The target is a primosomal replication protein PriB/PriC domain protein from Alteromonadales: MTKTQCQQMIDAYFQAELDVLDGKQTTINGKTMTTEDLAEIRAGRLEWERRINAFSRPQGGIKLASFN

The starting binder is a nanobody (VHH): QVQLVESGGGLVQPGGSLRLSCVASGFTGDPFSNWRMGWFRQAPGKEREGLSLINGVPPIITSYSDSVKGRFTISRDNAKNTVYLQMNSLKPEDTAVYYCARLTRWSMSESDVDYWGQGTQVTVSS

The predicted pose of the binder on its target:
Amino acid sequence: MTKTQCQQMIDAYFQAELDVLDGKQTTINGKTMTTEDLAEIRAGRLEWERRINAFSRPQGGIKLASFN
Amino acid sequence: QVQLVESGGGLVQPGGSLRLSCVASGFTGDPFSNWRMGWFRQAPGKEREGLSLINGVPPIITSYSDSVKGRFTISRDNAKNTVYLQMNSLKPEDTAVYYCARLTRWSMSESDVDYWGQGTQVTVSS
């Protein structure tokens, strides 16, 4: 899995969340996603963000930009 | 040089089905499994519109515009360098030239396409 593939997955999950909120049809692994699946979509994006951060070996697995 | 070649278009009756194929060829150093792909169409006198998107590696994510959701299904076969569009419940307003595209980002905007196919005509008429 390349860094480029990880970034592409992050972008696709981000847009998938927006598309579901906008009422468009989005599928992930053949499952049509609804607003009930938003937490699952977000968890997928965060998983790929974790994978891309492994290329940079971040301290403690936390991104530099933290809020709250 | 990337080439995208669509096939499977033709004349079909309203309510009918067609399956479009798009075979990718050419060498770019980036395997087909890394490509984000989409289908677009252009009806006479209209701007080209995005219909569907698909990513390259599992988990497979697909997206559909409102105009085709529930009727069209995008899929791909990375071993064959091919993307498909299954079109069901076709209507006269689906008459257009259909284009396969490689995307620079996850978007249905034609400005985010770096390679287009030549197009295949789909005509829905009785």
């Amino acid at each position: 899995m390349t860094k480029t593939q990880c970034q592409q997955m992050i972008d696709a999950y981000f847009q998938a969340e927006l598309d579901v909120l906008d009422g468009k049809q989005t599928t992930i692994n053949g499952k049509t996603m609804t607003t009930e699946d938003l937490a699952e979509i977000r968890a997928g994006r965060l998983e790929w963000e974790r994978r891309i951060n492994a290329f940079s070996r971040p301290q403690g697995g936390i991104k530099l930009a933290s809020f709250n | 040089q990337v080439q995208l070649v669509e096939s499977g278009g033709g004349l079909v009756q309203p309510g009918g089905s067609l399956r479009l194929s798009c075979v990718a060829s050419g060498f770019t150093g980036d395997p087909f499994s890394n490509w984000r792909m989409g289908w677009f169409r252009q009806a006479p006198g209209k701007e080209r519109e995005g219909l569907s998107l698909i990513n390259g590696v599992p988990p497979i994510i697909t997206s559909y515009s409102d105009s085709v959701k529930g009727r069209f299904t995008i899929s791909r076969d990375n071993a064959k360098n091919t993307v498909y569009l299954q079109m069901n419940s076709l209507k006269p307003e689906d008459t257009a030239v259909y284009y396969c595209a490689r995307l620079t980002r996850w978007s249905m905007s034609e400005s985010d396409v770096d390679y287009w196919g030549q197009g295949t005509q789909v005509t829905v008429s009785s």

The site has two parts. Target helices present Gln5, Gln8, Met9, Asp11, Ala12 and Gln15 to the nanobody's CDR loops, while the target stretch from Gln25 to Asn29 pairs, backbone to backbone, with CDR2 and the adjoining framework.

All structures and outcomes here are computed rather than measured, so each change in binding is a prediction. Each variant is built on, and compared with, the baseline, the best design so far. Residues belong to the binder unless marked as the target's, and numbering runs sequentially along each chain, not by an antibody scheme.

## Positions 56 and 106

What happens when G56H in CDR2 is combined with W106F in CDR3?

The pair is predicted to be strongly beneficial and becomes the baseline. Gly56 has no consistent partner, whereas His56 hydrogen-bonds to the target's Gln5 backbone and Gln8, and rests against its Gln8 and Met9. Phe106 covers target Ala12 and Gln15, as tryptophan does. Elsewhere, Ser63 gains a hydrogen bond to target Thr26, and Met108 reaches target Lys24. Histidine plausibly fills an empty spot, but this variant cannot separate the two swaps.

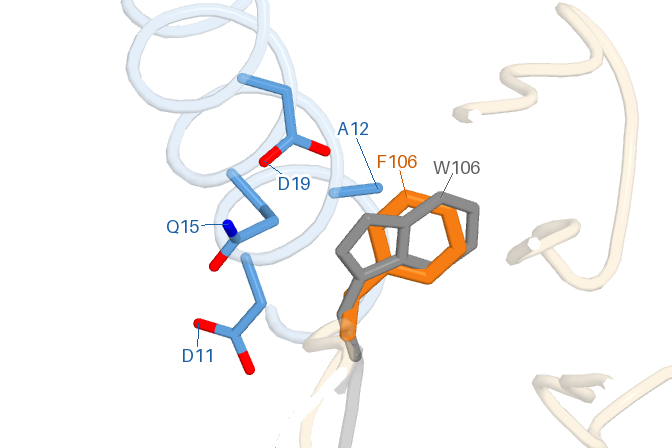
W106F is shown with the old side chain in gray, the new one in orange, and target Asp11, Ala12, Gln15 and Asp19 in blue. Dashes in these pictures mark polar contacts in a single prediction; the discussion ignores those that don't recur across predictions.

## Leucine at 108

How does M108L, in CDR3, fare?

This swap is predicted to be beneficial and is carried forward. Both side chains lie against target Lys24, and His56 now also packs against target Gln5. Leucine is less flexible than methionine, so it may settle along the lysine's hydrocarbon stem at a lower cost.

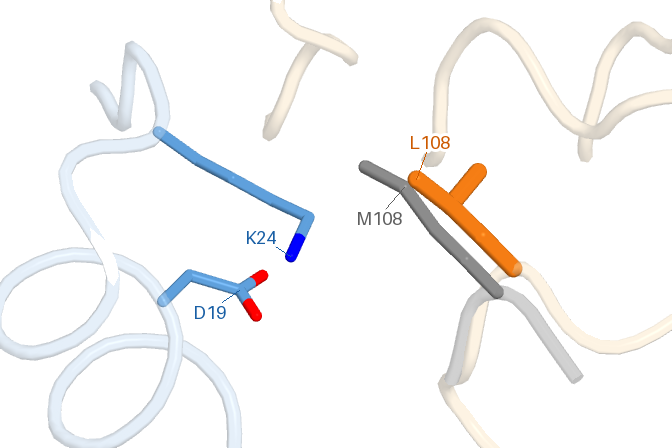
M108L is shown with target Asp19 and Lys24.

## Leucine at 106

What does F106L, which trades a ring for a branched chain, do?

The prediction is strongly deleterious, so Phe106 stays. Leucine keeps the contact with target Ala12 but not with Gln15. Hydrogen bonds from Asn34 to target Gln8 and from Thr62 to target Thr27 also go, as does the salt bridge between Arg36 and target Asp11. A flat ring seems to span this helix surface better.

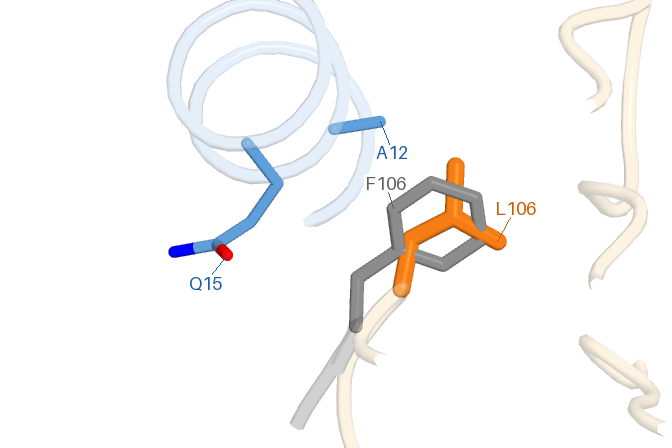
F106L appears beside target Ala12 and Gln15.

## Lysine at 36

R36K keeps a positive charge in CDR1, but what is its effect?

It is predicted to be strongly deleterious and is dropped. Arginine lies against target Gln8 and pairs with target Asp11, while lysine only grazes that glutamine. His56 also loses its hold on target Gln5. Charge alone appears insufficient here.

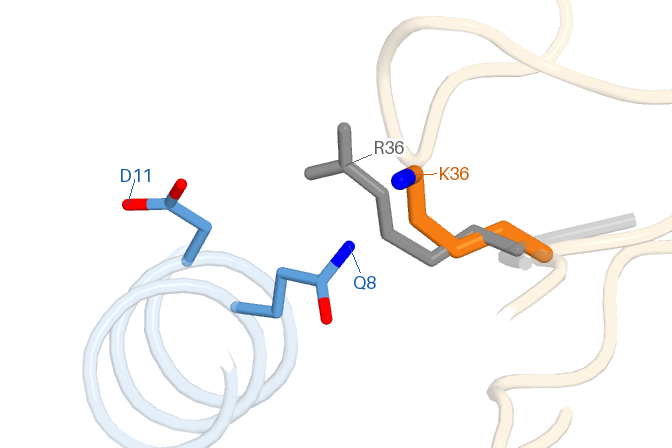
R36K is drawn with target Gln8 and Asp11.

## Glycine at 60

What follows when I60G removes a CDR2 side chain?

A strongly deleterious effect is predicted, and the baseline stands. Ile60 shares a main-chain hydrogen bond with target Asn29. Gly60 makes no lasting contact, and the nanobody docks differently. Glycine's flexibility may loosen the extended shape that strand pairing needs.

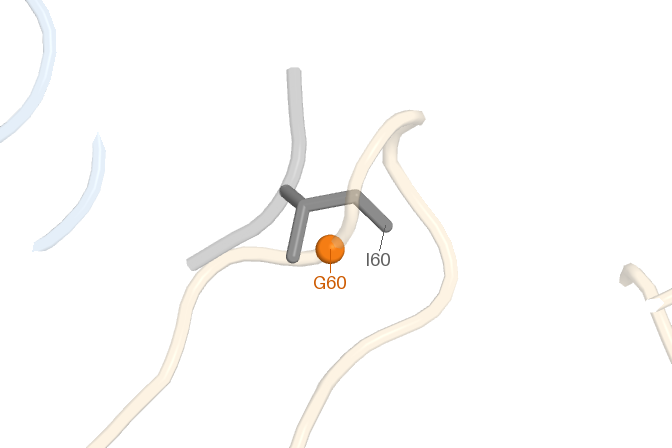
I60G is shown with the old binder laid onto the new pose, and no target residue near enough to draw.

## Isoleucine at 106

How does the CDR3 swap F106I compare?

It is predicted to be strongly deleterious and is set aside. Phenylalanine sits on target Ala12 and Gln15, but the isoleucine variant cannot be placed reliably, so there are no new contacts to interpret. Together with the leucine result, this suggests that hydrophobicity without a ring is not enough.

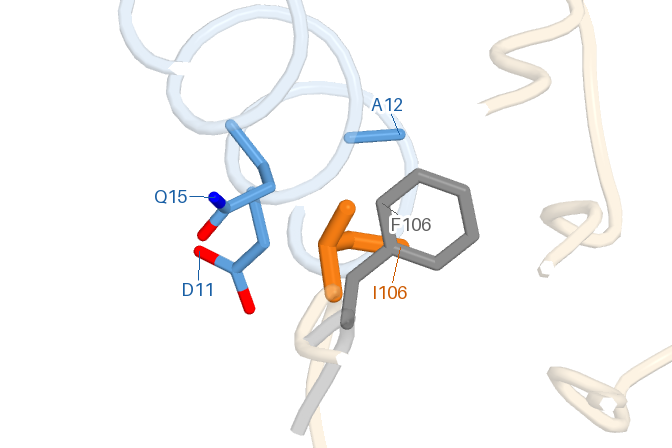
F106I is overlaid on the baseline's pose, with target Asp11, Ala12 and Gln15.

## Valine at 36

What if R36V puts a short, uncharged side chain in CDR1?

The swap is predicted to be beneficial and joins the baseline. Valine gives up the salt bridge to target Asp11 but still packs against target Gln8. Val57 now meets target Met9, Pro59 shifts from that methionine to target Ile28, and the Thr62 backbone bonds to target Thr26, although Asn34 loses its backbone bond to target Gln8. Given the lysine result, snug packing against the glutamine probably matters more than charge.

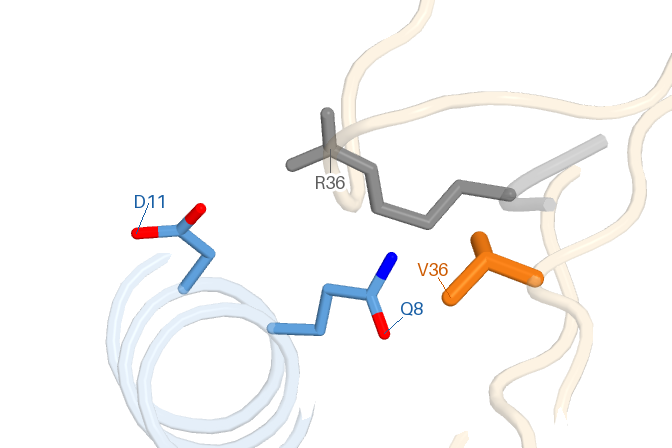
R36V appears with target Gln8 and Asp11.

## Tryptophan at 106

What comes of restoring the starting residue with F106W?

The reversal is predicted to be deleterious, so phenylalanine remains. Either ring contacts target Asp11, Ala12 and Gln15, but with tryptophan the neighbouring Arg105 loses its salt bridge to that aspartate. The larger ring may crowd it. This suggests that W106F contributes to the first variant's gain, though the background now differs.

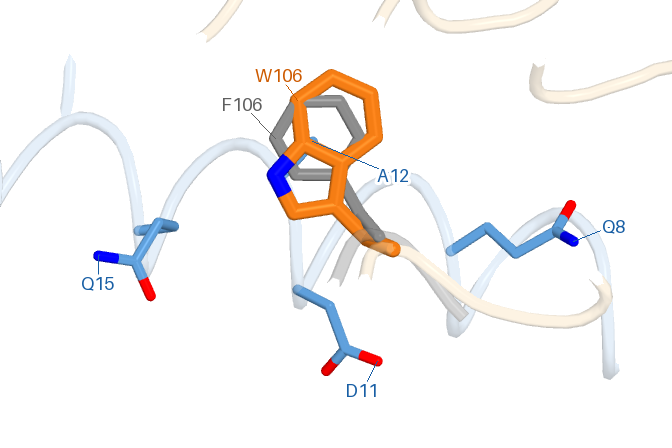
F106W is shown among target Gln8, Asp11, Ala12 and Gln15.

## Arginine at 62

How does the paired stretch of CDR2 respond to T62R?

The predicted effect is deleterious, and Thr62 is retained. Arginine preserves the backbone bonds to target Thr26 and Thr27 but loses threonine's side-chain hydrogen bond to the latter. Threonine also branches at its beta carbon, a shape that favors strands and may be part of its advantage.

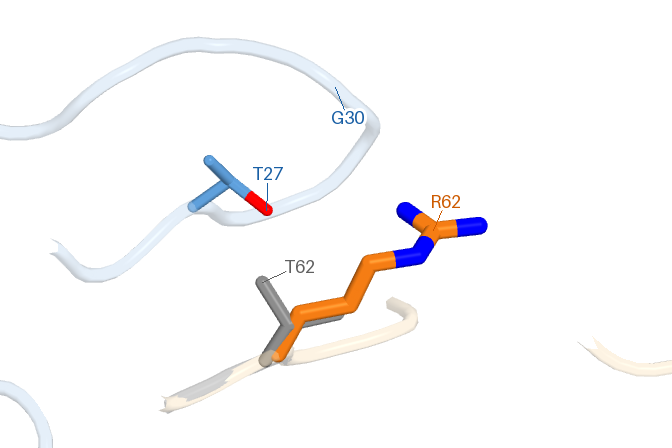
T62R is drawn beside target Thr27 and Gly30.

## Serine at 60

What does a small polar side chain, introduced by I60S, do in CDR2?

It is predicted to be strongly deleterious and is not kept. Serine makes the same backbone bonds to target Asn29 as isoleucine. Pro59 gains contact with target Met9 and Thr62 a bond to the target's Thr27 backbone, but farther along, Tyr64 unpairs from target Gln25. As with glycine, the likely lesson is that branched isoleucine helps hold the whole strand in shape.

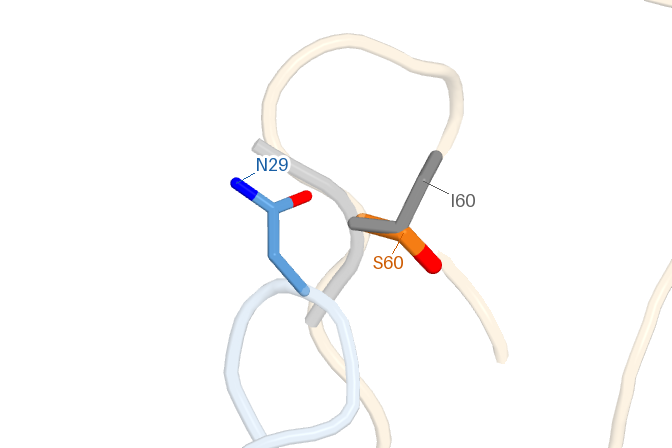
I60S is shown next to target Asn29.

## Phenylalanine at 58

What is the result of P58F in the CDR2 loop?

This variant is predicted to be deleterious, leaving the baseline unchanged. Pro58 only brushes target Met9 and Trp48, while phenylalanine leans on target Asn29 instead. The new contact apparently does not make up for losing proline's restraint on the loop.

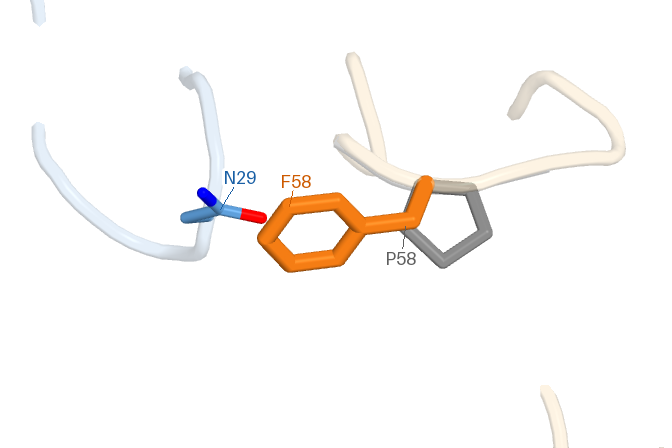
P58F appears with target Asn29.

## Positions 55 and 59

How do N55F and P59F, both in CDR2, behave together?

They are predicted to be strongly deleterious as a pair, and neither is adopted. Position 55 keeps its contact with target Met9 and adds Gln8. Position 59 extends from target Ile28 to the target's Met9, Tyr13 and Asn29 as well, and Pro58 and Ile61 also gain packing. His56, however, loses its hydrogen bond to target Gln5 and its packing against target Gln5 and Gln8. The added bulk may displace the histidine, though neither swap can be blamed alone.

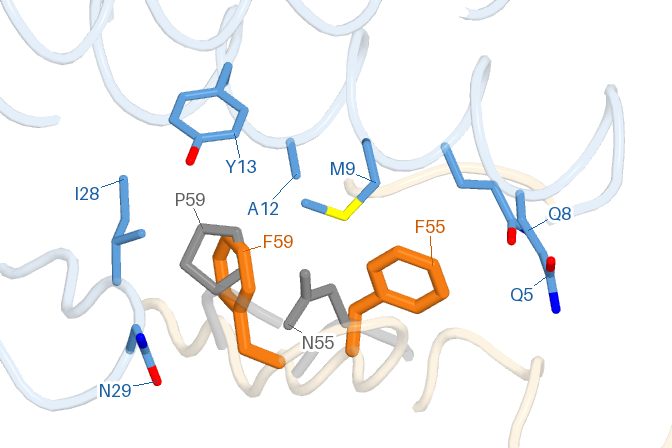
N55F and P59F are shown with target Gln5, Gln8, Met9, Ala12, Tyr13, Ile28 and Asn29.

## Asparagine at 62

What happens when T62N exchanges one polar side chain for another?

The prediction is deleterious, so threonine stays. Asparagine reproduces the backbone bonds to target Thr26 and Thr27, and even a side-chain bond to the latter, so the contacts do not explain the result. Threonine's preference for strands would fit both this variant and the arginine one.

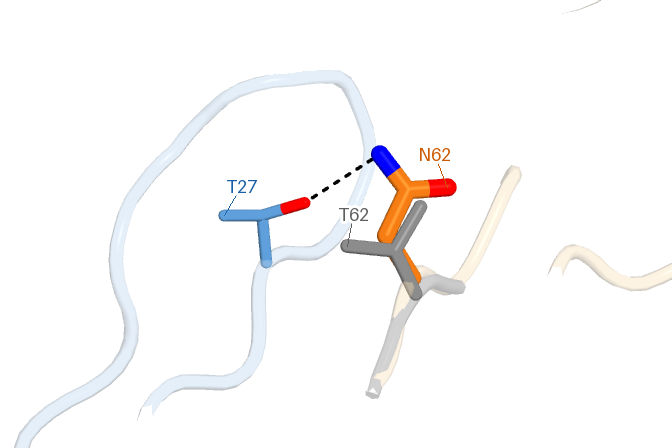
T62N is drawn with target Thr27.

## Glycine at 58

How does the CDR2 loop take P58G?

The swap is predicted to be strongly deleterious and is discarded. Proline's faint contacts with target Met9 and Trp48 vanish, and its neighbours suffer too: His56 loses its bond to target Gln5, Val57 leaves target Met9, and Pro59 leaves target Ile28. Pro58 probably serves to position the residues around it.

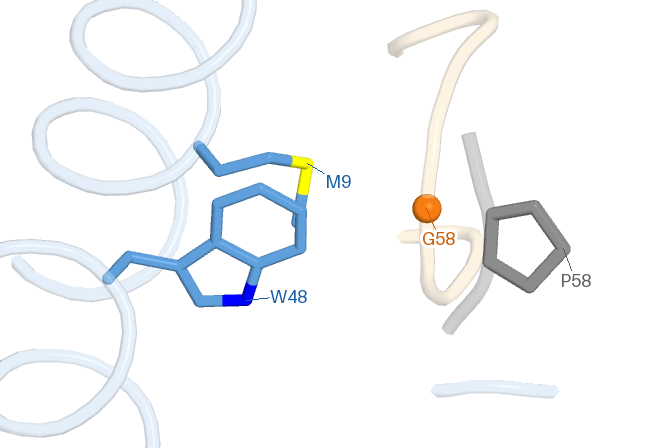
P58G appears with target Met9 and Trp48.

## Serine at 104

What does removing a methyl group from CDR3 with T104S do?

It is predicted to be neutral, and the baseline keeps Thr104. Both residues hydrogen-bond to target Gln8 through their backbone, so the methyl group seems to contribute little.

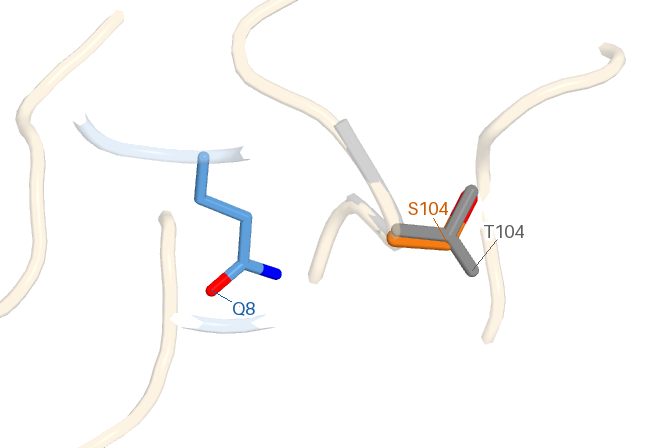
T104S is shown beside target Gln8.

## Positions 36 and 104

What is the effect of V36A in CDR1 together with T104I in CDR3?

The combination is predicted to be strongly deleterious and is not carried forward. Ala36 replaces valine's packing against target Gln8 with a backbone hydrogen bond, while Ile104 retains threonine's backbone bond to the same residue. Leu103 also bonds to it and Asn34 gains packing against target Gln5, but His56 no longer rests on target Gln8. Looser packing around that glutamine may be the cause, though the two swaps cannot be told apart.

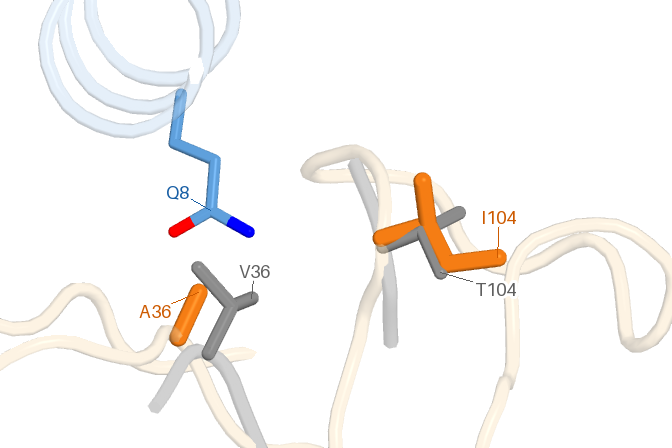
V36A and T104I are drawn with target Gln8.

## The best design and what the target favors

The best design carries R36V, G56H, W106F and M108L, a set predicted to be strongly beneficial relative to the start: QVQLVESGGGLVQPGGSLRLSCVASGFTGDPFSNWVMGWFRQAPGKEREGLSLINHVPPIITSYSDSVKGRFTISRDNAKNTVYLQMNSLKPEDTAVYYCARLTRFSLSESDVDYWGQGTQVTVSS

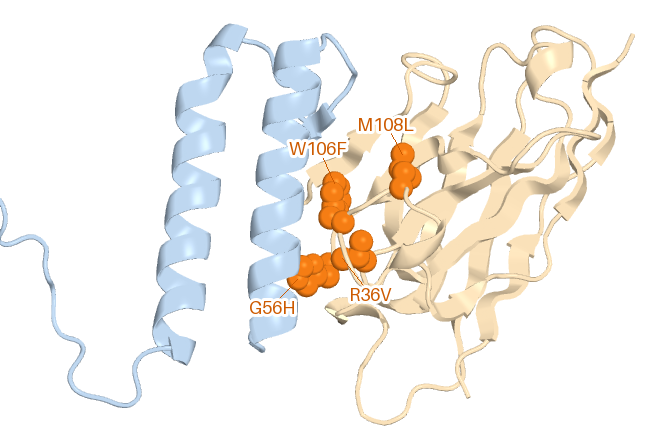
The whole final complex is shown with the target in pale blue, the binder in pale orange, and side chains that differ from the start as orange spheres.

On the helical surface, the predictions favor close packing around the target's Gln5, Gln8 and Met9. The best design supplies this with a compact valine at 36 and a histidine at 56 that both packs and hydrogen-bonds, although histidine is never tested alone. Over target Asp11, Ala12 and Gln15, they favor an aromatic ring at 106, with phenylalanine ahead of tryptophan, next to the Arg105 salt bridge. Leucine is preferred to methionine at 108, and 104 accepts threonine or serine.

Along the target strand, backbone hydrogen bonds from positions 60, 62 and 64 carry the modelled interface. The predictions favor beta-branched Ile60 and Thr62 there, and a rigid Pro58 in the preceding loop, probably because these hold the binder's backbone in shape.

They disfavor lysine at 36, leucine or isoleucine at 106, glycine or phenylalanine at 58, small residues at 60, arginine or asparagine at 62, and the pairs N55F with P59F and V36A with T104I. On this target, extra contacts do not guarantee better predicted binding, particularly when they come at the expense of a neighbour's.